Mutational analysis of a nanobody designed against an archaeal uS10 domain protein

Target, a small ribosomal subunit protein uS10 domain-containing protein from a Thermoprotei archaeon: MIVIRIQSTVYEDMYTLCSEIADMCKKLGINVKGPIYLPTKVLVLKYRRRKKLKVYRCKMFIECNESEFRRLLKTIEIPKTIRMEITVTRASHRESTH

Starting binder, a 118-residue nanobody: QVQLVESGGGLVQAGGSLRLSCAASGSTSSINTMGWYRQAPGKQRDFLAVIRSSGSAYYADSVKGRFTISRDNAKNTAYLQMNSLKVEDTAVYYCAARLRFRLSKKYWGQGTQVTVSS

The predicted pose of the binder on its target:
């Protein structure tokens, strides 16, 4: 099982990518939990105008291995504002029984 | 490719309502999402709402509860129902679309003017 963390300074970019991944997984019969939208991170820049930068975040739990997931990602032209982190977990990879 | 044409803009009094339409043509079977943005003079283009073909939608906080995005997949048309309009909603409203698997590029309409008078 993998956990993916997706973040962007542009909310729609994060939303659209998370939704596309979820839809692709459903079409392939891959179990997915999420998207889970995390609290927005606010960074305060110590510049003249003291601008705030919002970072929108989501995570998803996907019942596949990292190489399978990276093959799925290769089919998507991802927005440049996206940062993604992929973590492989040894926790139970099946929430079957629903 | 995809072409988008907005309509339904105009002059409306504060507190009033307006419905925008965005008709898509071209490679419309490849559309993943359709959305609405607006741009007031001298400001950046602001995100308002996005809708998937499934009907799932997301809204910017500034318009949540006042605006409703909807979509007719058979007509390849997205709508923006705008209620309780404020003078601050005065802007050029743009339709946007993203294609499946090509999420890095947005296709834009030419925009429609919405003017809210007090």
């Amino acid at each position: 099982m993998i956990v993916i963390r997706i973040q962007s300074t542009v909310y729609e970019d994060m939303y659209t990518l998370c939704s596309e991944i979820a839809d692709m997984c459903k079409k392939l019969g891959i179990n997915v939990k999420g998207p889970i939208y995390l609290p927005t991170k606010v960074l305060v820049l110590k510049y003249r105008r003291r601008k705030k930068l919002k970072v929108y975040r989501c995570k998803m739990f996907i019942e596949c291995n990292e190489s399978e997931f990276r093959r799925l990602l290769k089919t998507i032209e991802i927005p440049k504002t996206i940062r993604m982190e992929i973590t492989v977990t040894r926790a139970s990879h099946r929430e079957s029984t629903h | 490719q995809v072409q988008l044409v907005e309509s339904g803009g105009g002059l409306v009094q504060a507190g009033g309502s307006l419905r925008l339409s965005c008709a898509a043509s071209g490679s419309t079977s490849s559309i993943n999402t359709m959305g609405w943005y607006r741009q007031a003079p001298g400001k950046q283009r602001d995100f308002l709402a996005v809708i998937r073909s499934s009907g799932s939608a997301y809204y910017a906080d500034s318009v949540k509860g006042r605006f409703t995005i909807s979509r007719d997949n058979a007509k390849n048309t997205a709508y923006l129902q705008m209620n309780s309009l404020k003078v601050e909603d005065t802007a050029v409203y743009y339709c946007a679309a993203r294609l499946r698997f090509r999420l890095s590029k947005k296709y834009w309409g030419q925009g429609t003017q919405v003017t809210v008078s007090s």

The site comprises a helical stretch of the target from Tyr11 to Asp23, together with Thr75 and the loop from Ile76 to Pro79. It is acidic, carrying Glu12, Asp13, Glu20, Asp23 and Glu77. The binder's CDR1, CDR2 and framework meet the helix, while CDR3 reaches both helix and loop. Residues are numbered sequentially along each chain, not by an antibody scheme.

Nothing here is measured in a laboratory: all structures and outcomes are computed predictions. Each variant is made from, and compared with, the best design so far, called the incumbent.

In the V50P/R98N variant, the predicted interaction with the target is greatly weakened. In the incumbent, binder Val50 packs on target Glu12 and Tyr15, and binder Arg98 forms salt bridges with Glu12 and Asp13. Asparagine is uncharged and proline may distort the CDR2 strand, but no reliable pose emerges to distinguish these explanations.

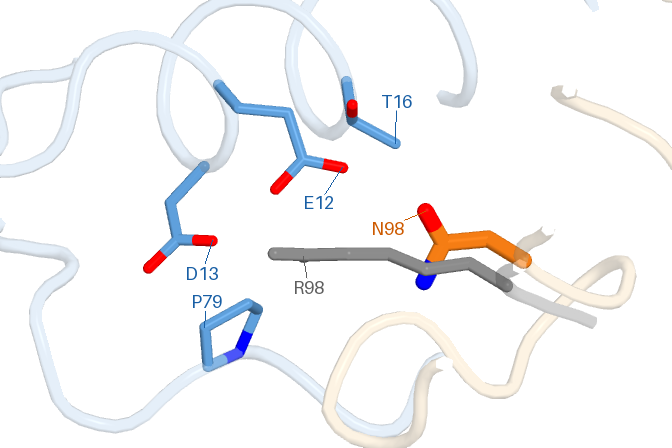
R98N near target Glu12, Asp13 and Thr16, with the old side chain gray, the new one orange and target residues blue. Only one of the repeated predictions is pictured each time, with dashes for its possible hydrogen bonds; the text goes by what most predictions agree on, which may be fewer bonds.

Predicted affinity following F101W decreases sharply relative to the incumbent. This CDR3 residue keeps its backbone hydrogen bond to target Glu77 and its contact with Met24, but shifts its other packing from Glu20 to Thr75, while binder Arg100 now lies against Glu20. The larger ring may fit poorly between helix and loop.

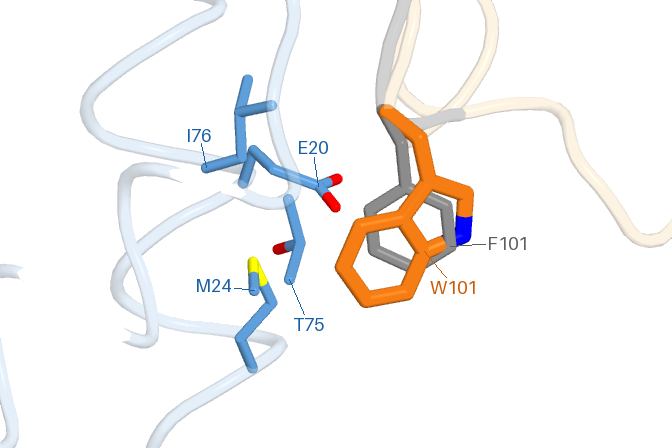
F101W with target Glu20, Met24, Thr75 and Ile76.

The modelled effect of N32G/F101Y/L103I/S104P on binding is negative. In CDR1, Gly32 gives up the hydrogen bond from Asn32 to target Glu20. In CDR3, Tyr101 adds contacts with Glu20 and Ile76, and Ile103 keeps those of leucine. Pro104 packs along the target loop but, lacking an amide hydrogen, loses the backbone bond to Glu77. Binder Arg98 also loses its bridge to Glu12. These polar losses plausibly outweigh the added packing.

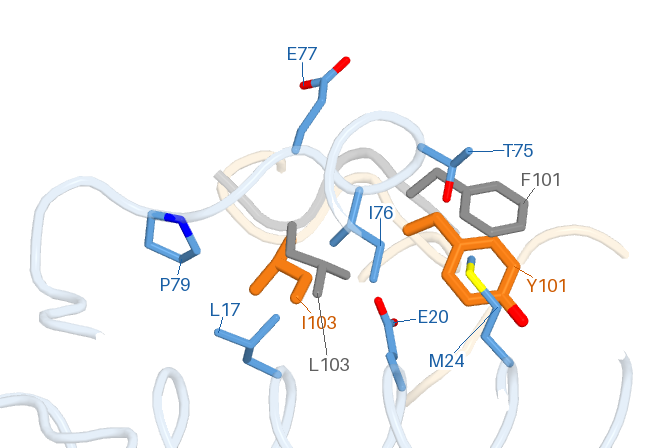
L103I and F101Y with target Leu17, Glu20, Met24, Ile76, Glu77 and Pro79.

For T33M/R52Q/S56W/S104M, the prediction is much worse binding. Gln52 cannot reproduce the salt bridge from CDR2 Arg52 to target Asp23. Larger side chains also replace binder Thr33 and Ser56, which only graze the helix, and Ser104, beside target Glu77. Charge loss and crowding are both possible causes, but the placement is too uncertain to tell.

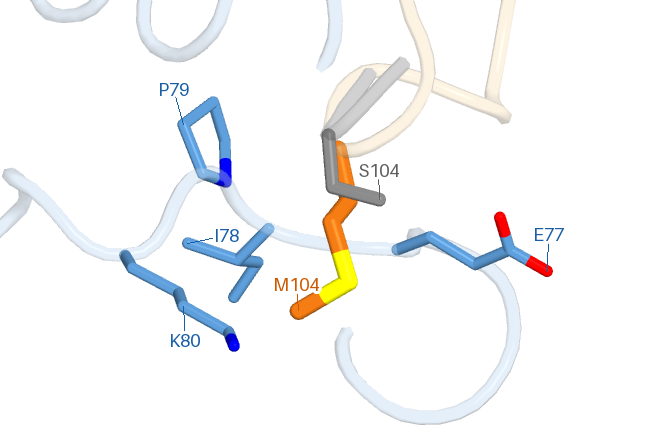
S104M with target Glu77, Ile78, Pro79 and Lys80.

Y58D/R98L/L103G/S104G yields far poorer predicted binding, with no dependable pose. It removes binder Tyr58 from target Tyr11, the charge of Arg98 from Glu12 and Asp13, and the Leu103 side chain from between helix and loop. Consecutive glycines may also loosen CDR3, although the individual costs cannot be separated.

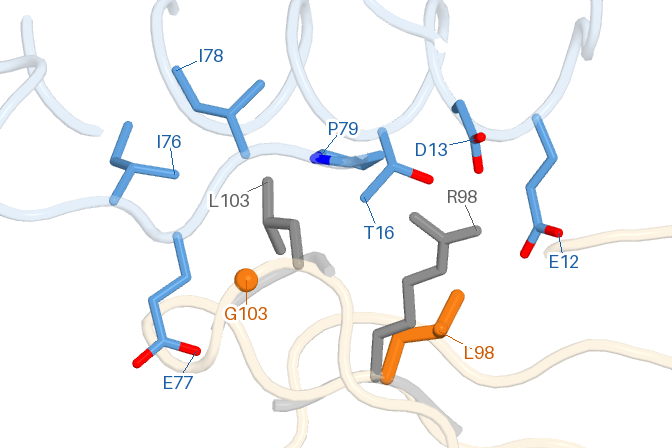
L103G and R98L, overlaid on the earlier design's pose, with target Glu12, Asp13, Thr16 and Ile76 to Pro79.

Given N32H, the binder is expected to bind the target better. Where Asn32 makes a hydrogen bond to target Glu20, His32 bonds to Ser19 and to the backbone of Thr16 and Glu20, and packs on Ser19 and Glu20. A polar ring appears to suit this helix surface by combining hydrogen bonding with broader contact. The variant becomes the incumbent.

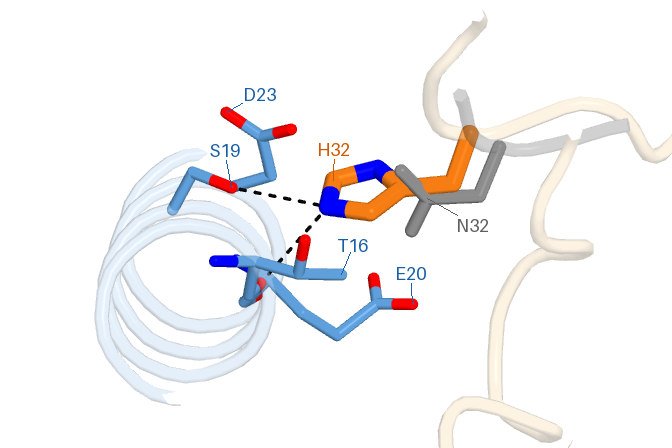
N32H with target Thr16, Ser19, Glu20 and Asp23.

In the R52N/R98P/F101L/S104D variant, the modelled interaction is much weaker. Asn52 hydrogen bonds to target Tyr15 but abandons Asp23, and Pro98 touches only Thr16. Leu101 retains just its backbone bond to Glu77, Asp104 brings a like charge beside that glutamate, and binder His32 loses bonds to the helix. Removing two positive charges and adding a negative one probably suits this acidic site badly.

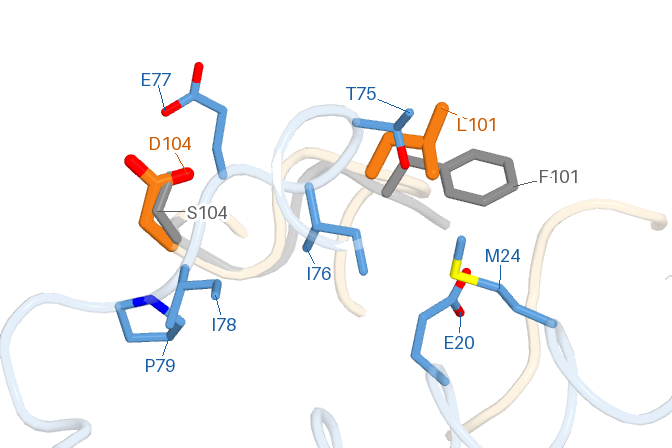
F101L and S104D with target Glu20, Met24, Ile76 and Glu77.

With R98S, computed affinity falls far below that of the incumbent. Serine loses the salt bridges to target Glu12 and Asp13 and only brushes Thr16. Neighboring contacts rearrange, with binder Leu103 leaving Thr16 as His32 and Thr33 settle against it. This single mutation isolates Arg98 as important, most likely for its charge and reach.

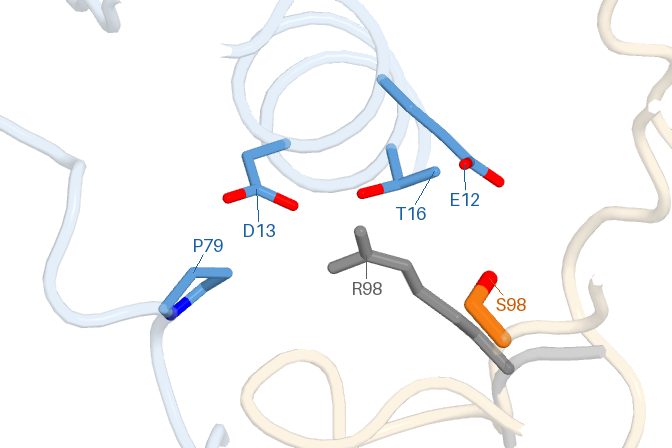
R98S with target Glu12, Asp13 and Thr16.

The predicted effect of A57P is neutral. Alanine and proline alike make only marginal contact with target Tyr15 from CDR2, which may explain the tolerance. Binder His32 loses its bond to Ser19 at no evident cost, and the incumbent stays.

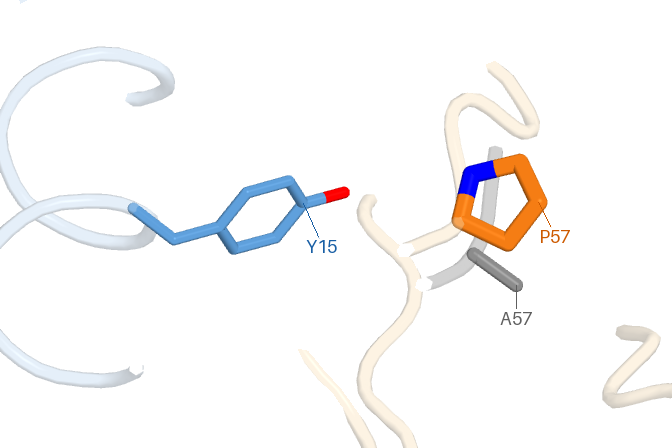
A57P beside target Tyr15.

H32N/T33I/R100Y/L103S comes out far worse in the prediction and cannot be placed with confidence. It reverses the histidine mutation, enlarges binder residue 33 and removes the salt bridge from CDR3 Arg100 to target Glu20. It also puts a small polar serine where Leu103 meets target Leu17, Ile76 and Pro79. Several of these changes could contribute.

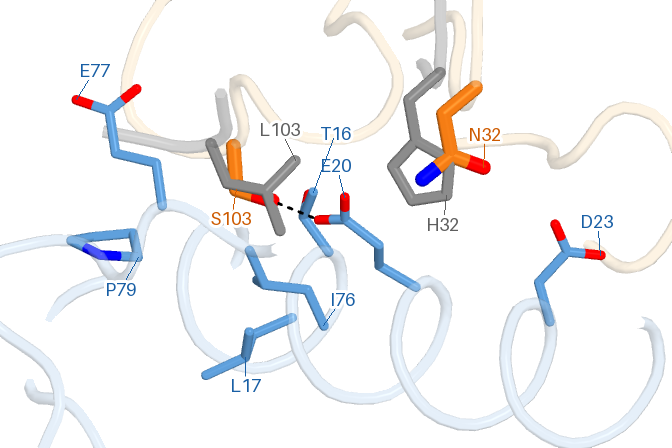
L103S and H32N with target Thr16, Leu17, Glu20, Asp23, Ile76 and Pro79.

The computed result for R52Y/R98Y is poorer binding. Tyr52 still packs on target Tyr15 and Ser19, and Tyr98 packs on Glu12 and Thr16 and hydrogen bonds to Asp13. However, the salt bridges of both arginines disappear, along with some helix bonds from binder His32. Aromatic contact seems an incomplete substitute for charge pairing here.

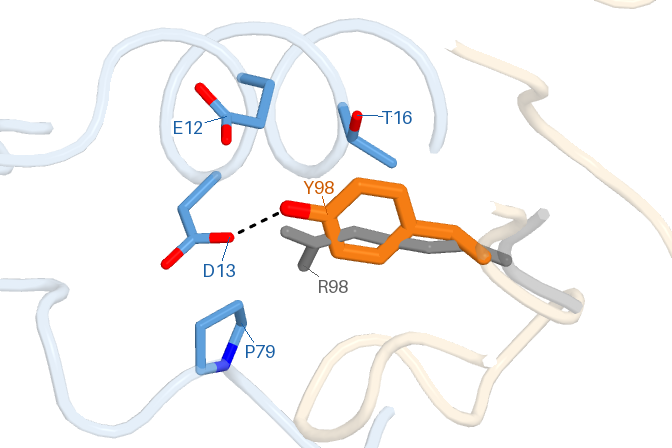
R98Y with target Glu12, Asp13 and Thr16.

A binder carrying S56W/R102W/L103I/S104R is predicted to bind much less well. Three of these mutations alter consecutive CDR3 residues that contact target Glu77, and Trp56 adds bulk near Tyr15. Crowding is plausible, but without a trustworthy pose the cause remains open.

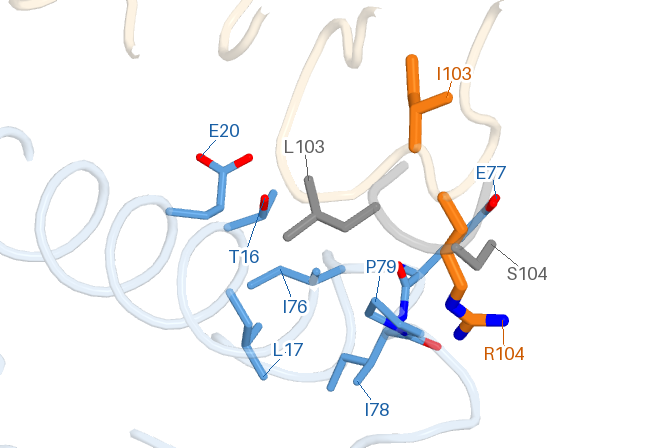
L103I and S104R, overlaid on the earlier design's pose, with target Thr16, Leu17, Glu20 and Ile76 to Pro79.

In the Y58V/S104A variant, the predicted interaction is strengthened. CDR2 Val58 packs on both target Tyr11 and Tyr15, whereas the tyrosine it replaces packs only on Tyr11. Ala104 preserves the backbone bond and packing with Glu77, so the serine hydroxyl appears dispensable. Neither mutation is tested alone, and both pass into the new incumbent.

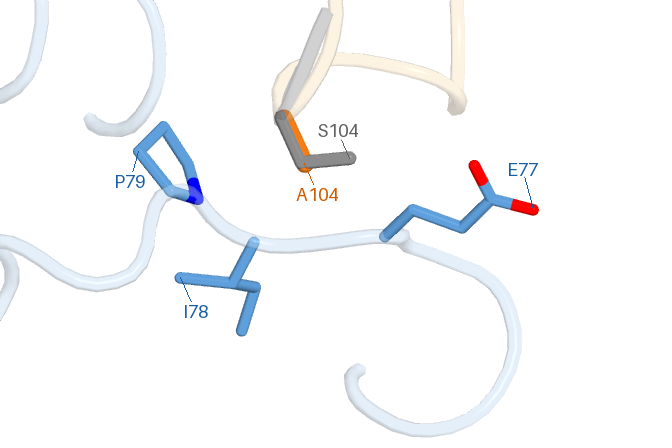
S104A with target Glu77, Ile78 and Pro79.

Following L103G, modelled affinity decreases steeply and no reliable pose remains. In the incumbent, binder Leu103 packs on target Thr16, Leu17, Glu20, Ile76 and Pro79 while its backbone bonds to Glu77. Glycine removes the side chain and adds flexibility, suggesting that leucine serves as a hydrophobic anchor across helix and loop.

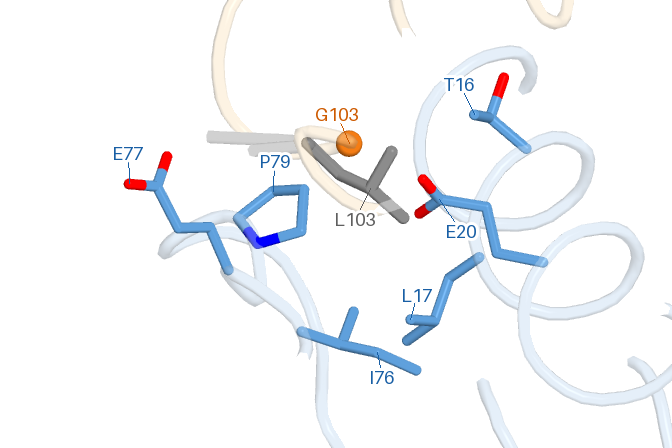
L103G with target Thr16, Leu17, Glu20, Ile76, Glu77 and Pro79.

The computed effect of H32Y/T33V/F101G/K105R is positive. Tyr32 spans target Thr16, Ser19, Glu20 and Asp23, hydrogen bonding to Asp23 and to the backbone of Ser19 and Glu20. Val33 packs on Thr16, which threonine only grazes. Gly101 loses the ring's packing on Glu20 and Met24 but keeps its backbone bonds to Glu20 and Glu77, and residue 105 has no persistent target contact before or after. Wider CDR1 coverage is a plausible source of the gain, though no mutation is isolated. All four are carried forward.

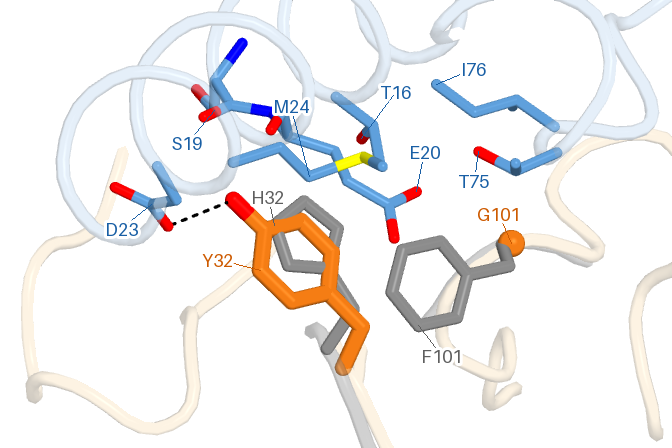
H32Y and F101G with target Thr16, Ser19, Glu20, Asp23 and Met24.

For L103I, the prediction is essentially unchanged binding. Isoleucine still packs on target Thr16, Leu17 and Pro79 but loses Glu20, Ile76 and the backbone bond to Glu77, while binder Ala104 gains contact with Pro79. The retained hydrophobic packing may suffice, and the incumbent keeps leucine.

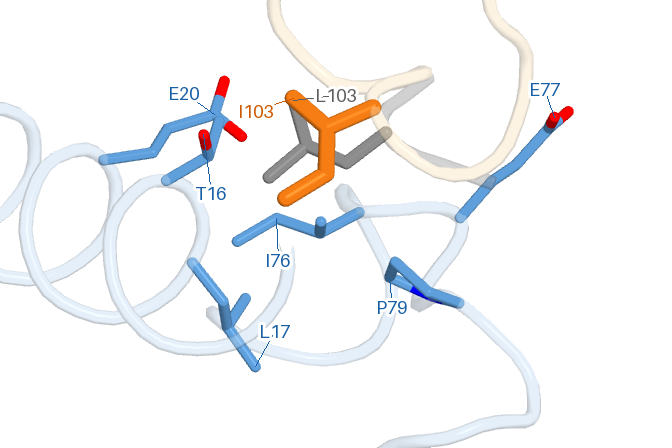
L103I with target Thr16, Leu17, Glu20, Ile76, Glu77 and Pro79.

The best design overall carries N32Y/T33V/Y58V/F101G/S104A/K105R. It has a confidently modelled interface and is predicted to bind far better than the starting nanobody.

Final binder: QVQLVESGGGLVQAGGSLRLSCAASGSTSSIYVMGWYRQAPGKQRDFLAVIRSSGSAVYADSVKGRFTISRDNAKNTAYLQMNSLKVEDTAVYYCAARLRGRLARKYWGQGTQVTVSS

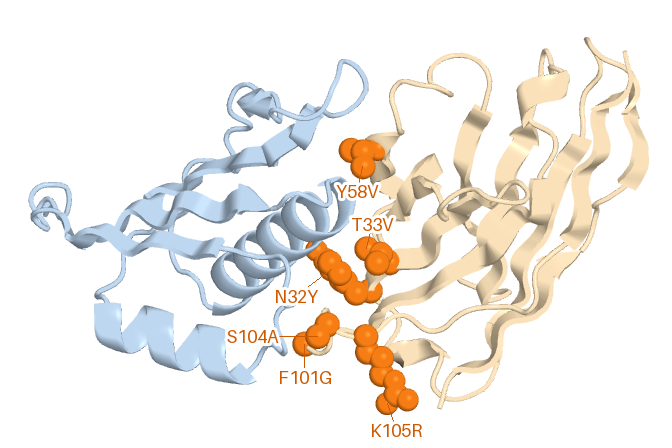
The final complex, with the target pale blue, the binder pale orange and side chains that differ from the start as orange spheres.

The predictions favor a binder that answers the acidic helix with positive charge: Arg98 at target Asp13, Arg52 at Asp23 and Lys106 at Glu12. Of these, only Arg98 is tested alone. Binder position 103 needs an aliphatic anchor, leucine or isoleucine, against target Thr16, Leu17 and Pro79, and position 32 benefits from a hydrogen-bonding ring along Ser19 and Glu20. Valines at 33 and 58 are compatible with packing on the helix, while small residues suffice at 101 and 104, whose backbones pair with target Glu77. The predictions argue against replacing Arg98, stripping the side chain from 103 or placing tryptophan at 101. Less certainly, because the evidence comes from combined mutations, they also disfavor losing Arg52 and putting proline, an acid or a bulky residue at 104.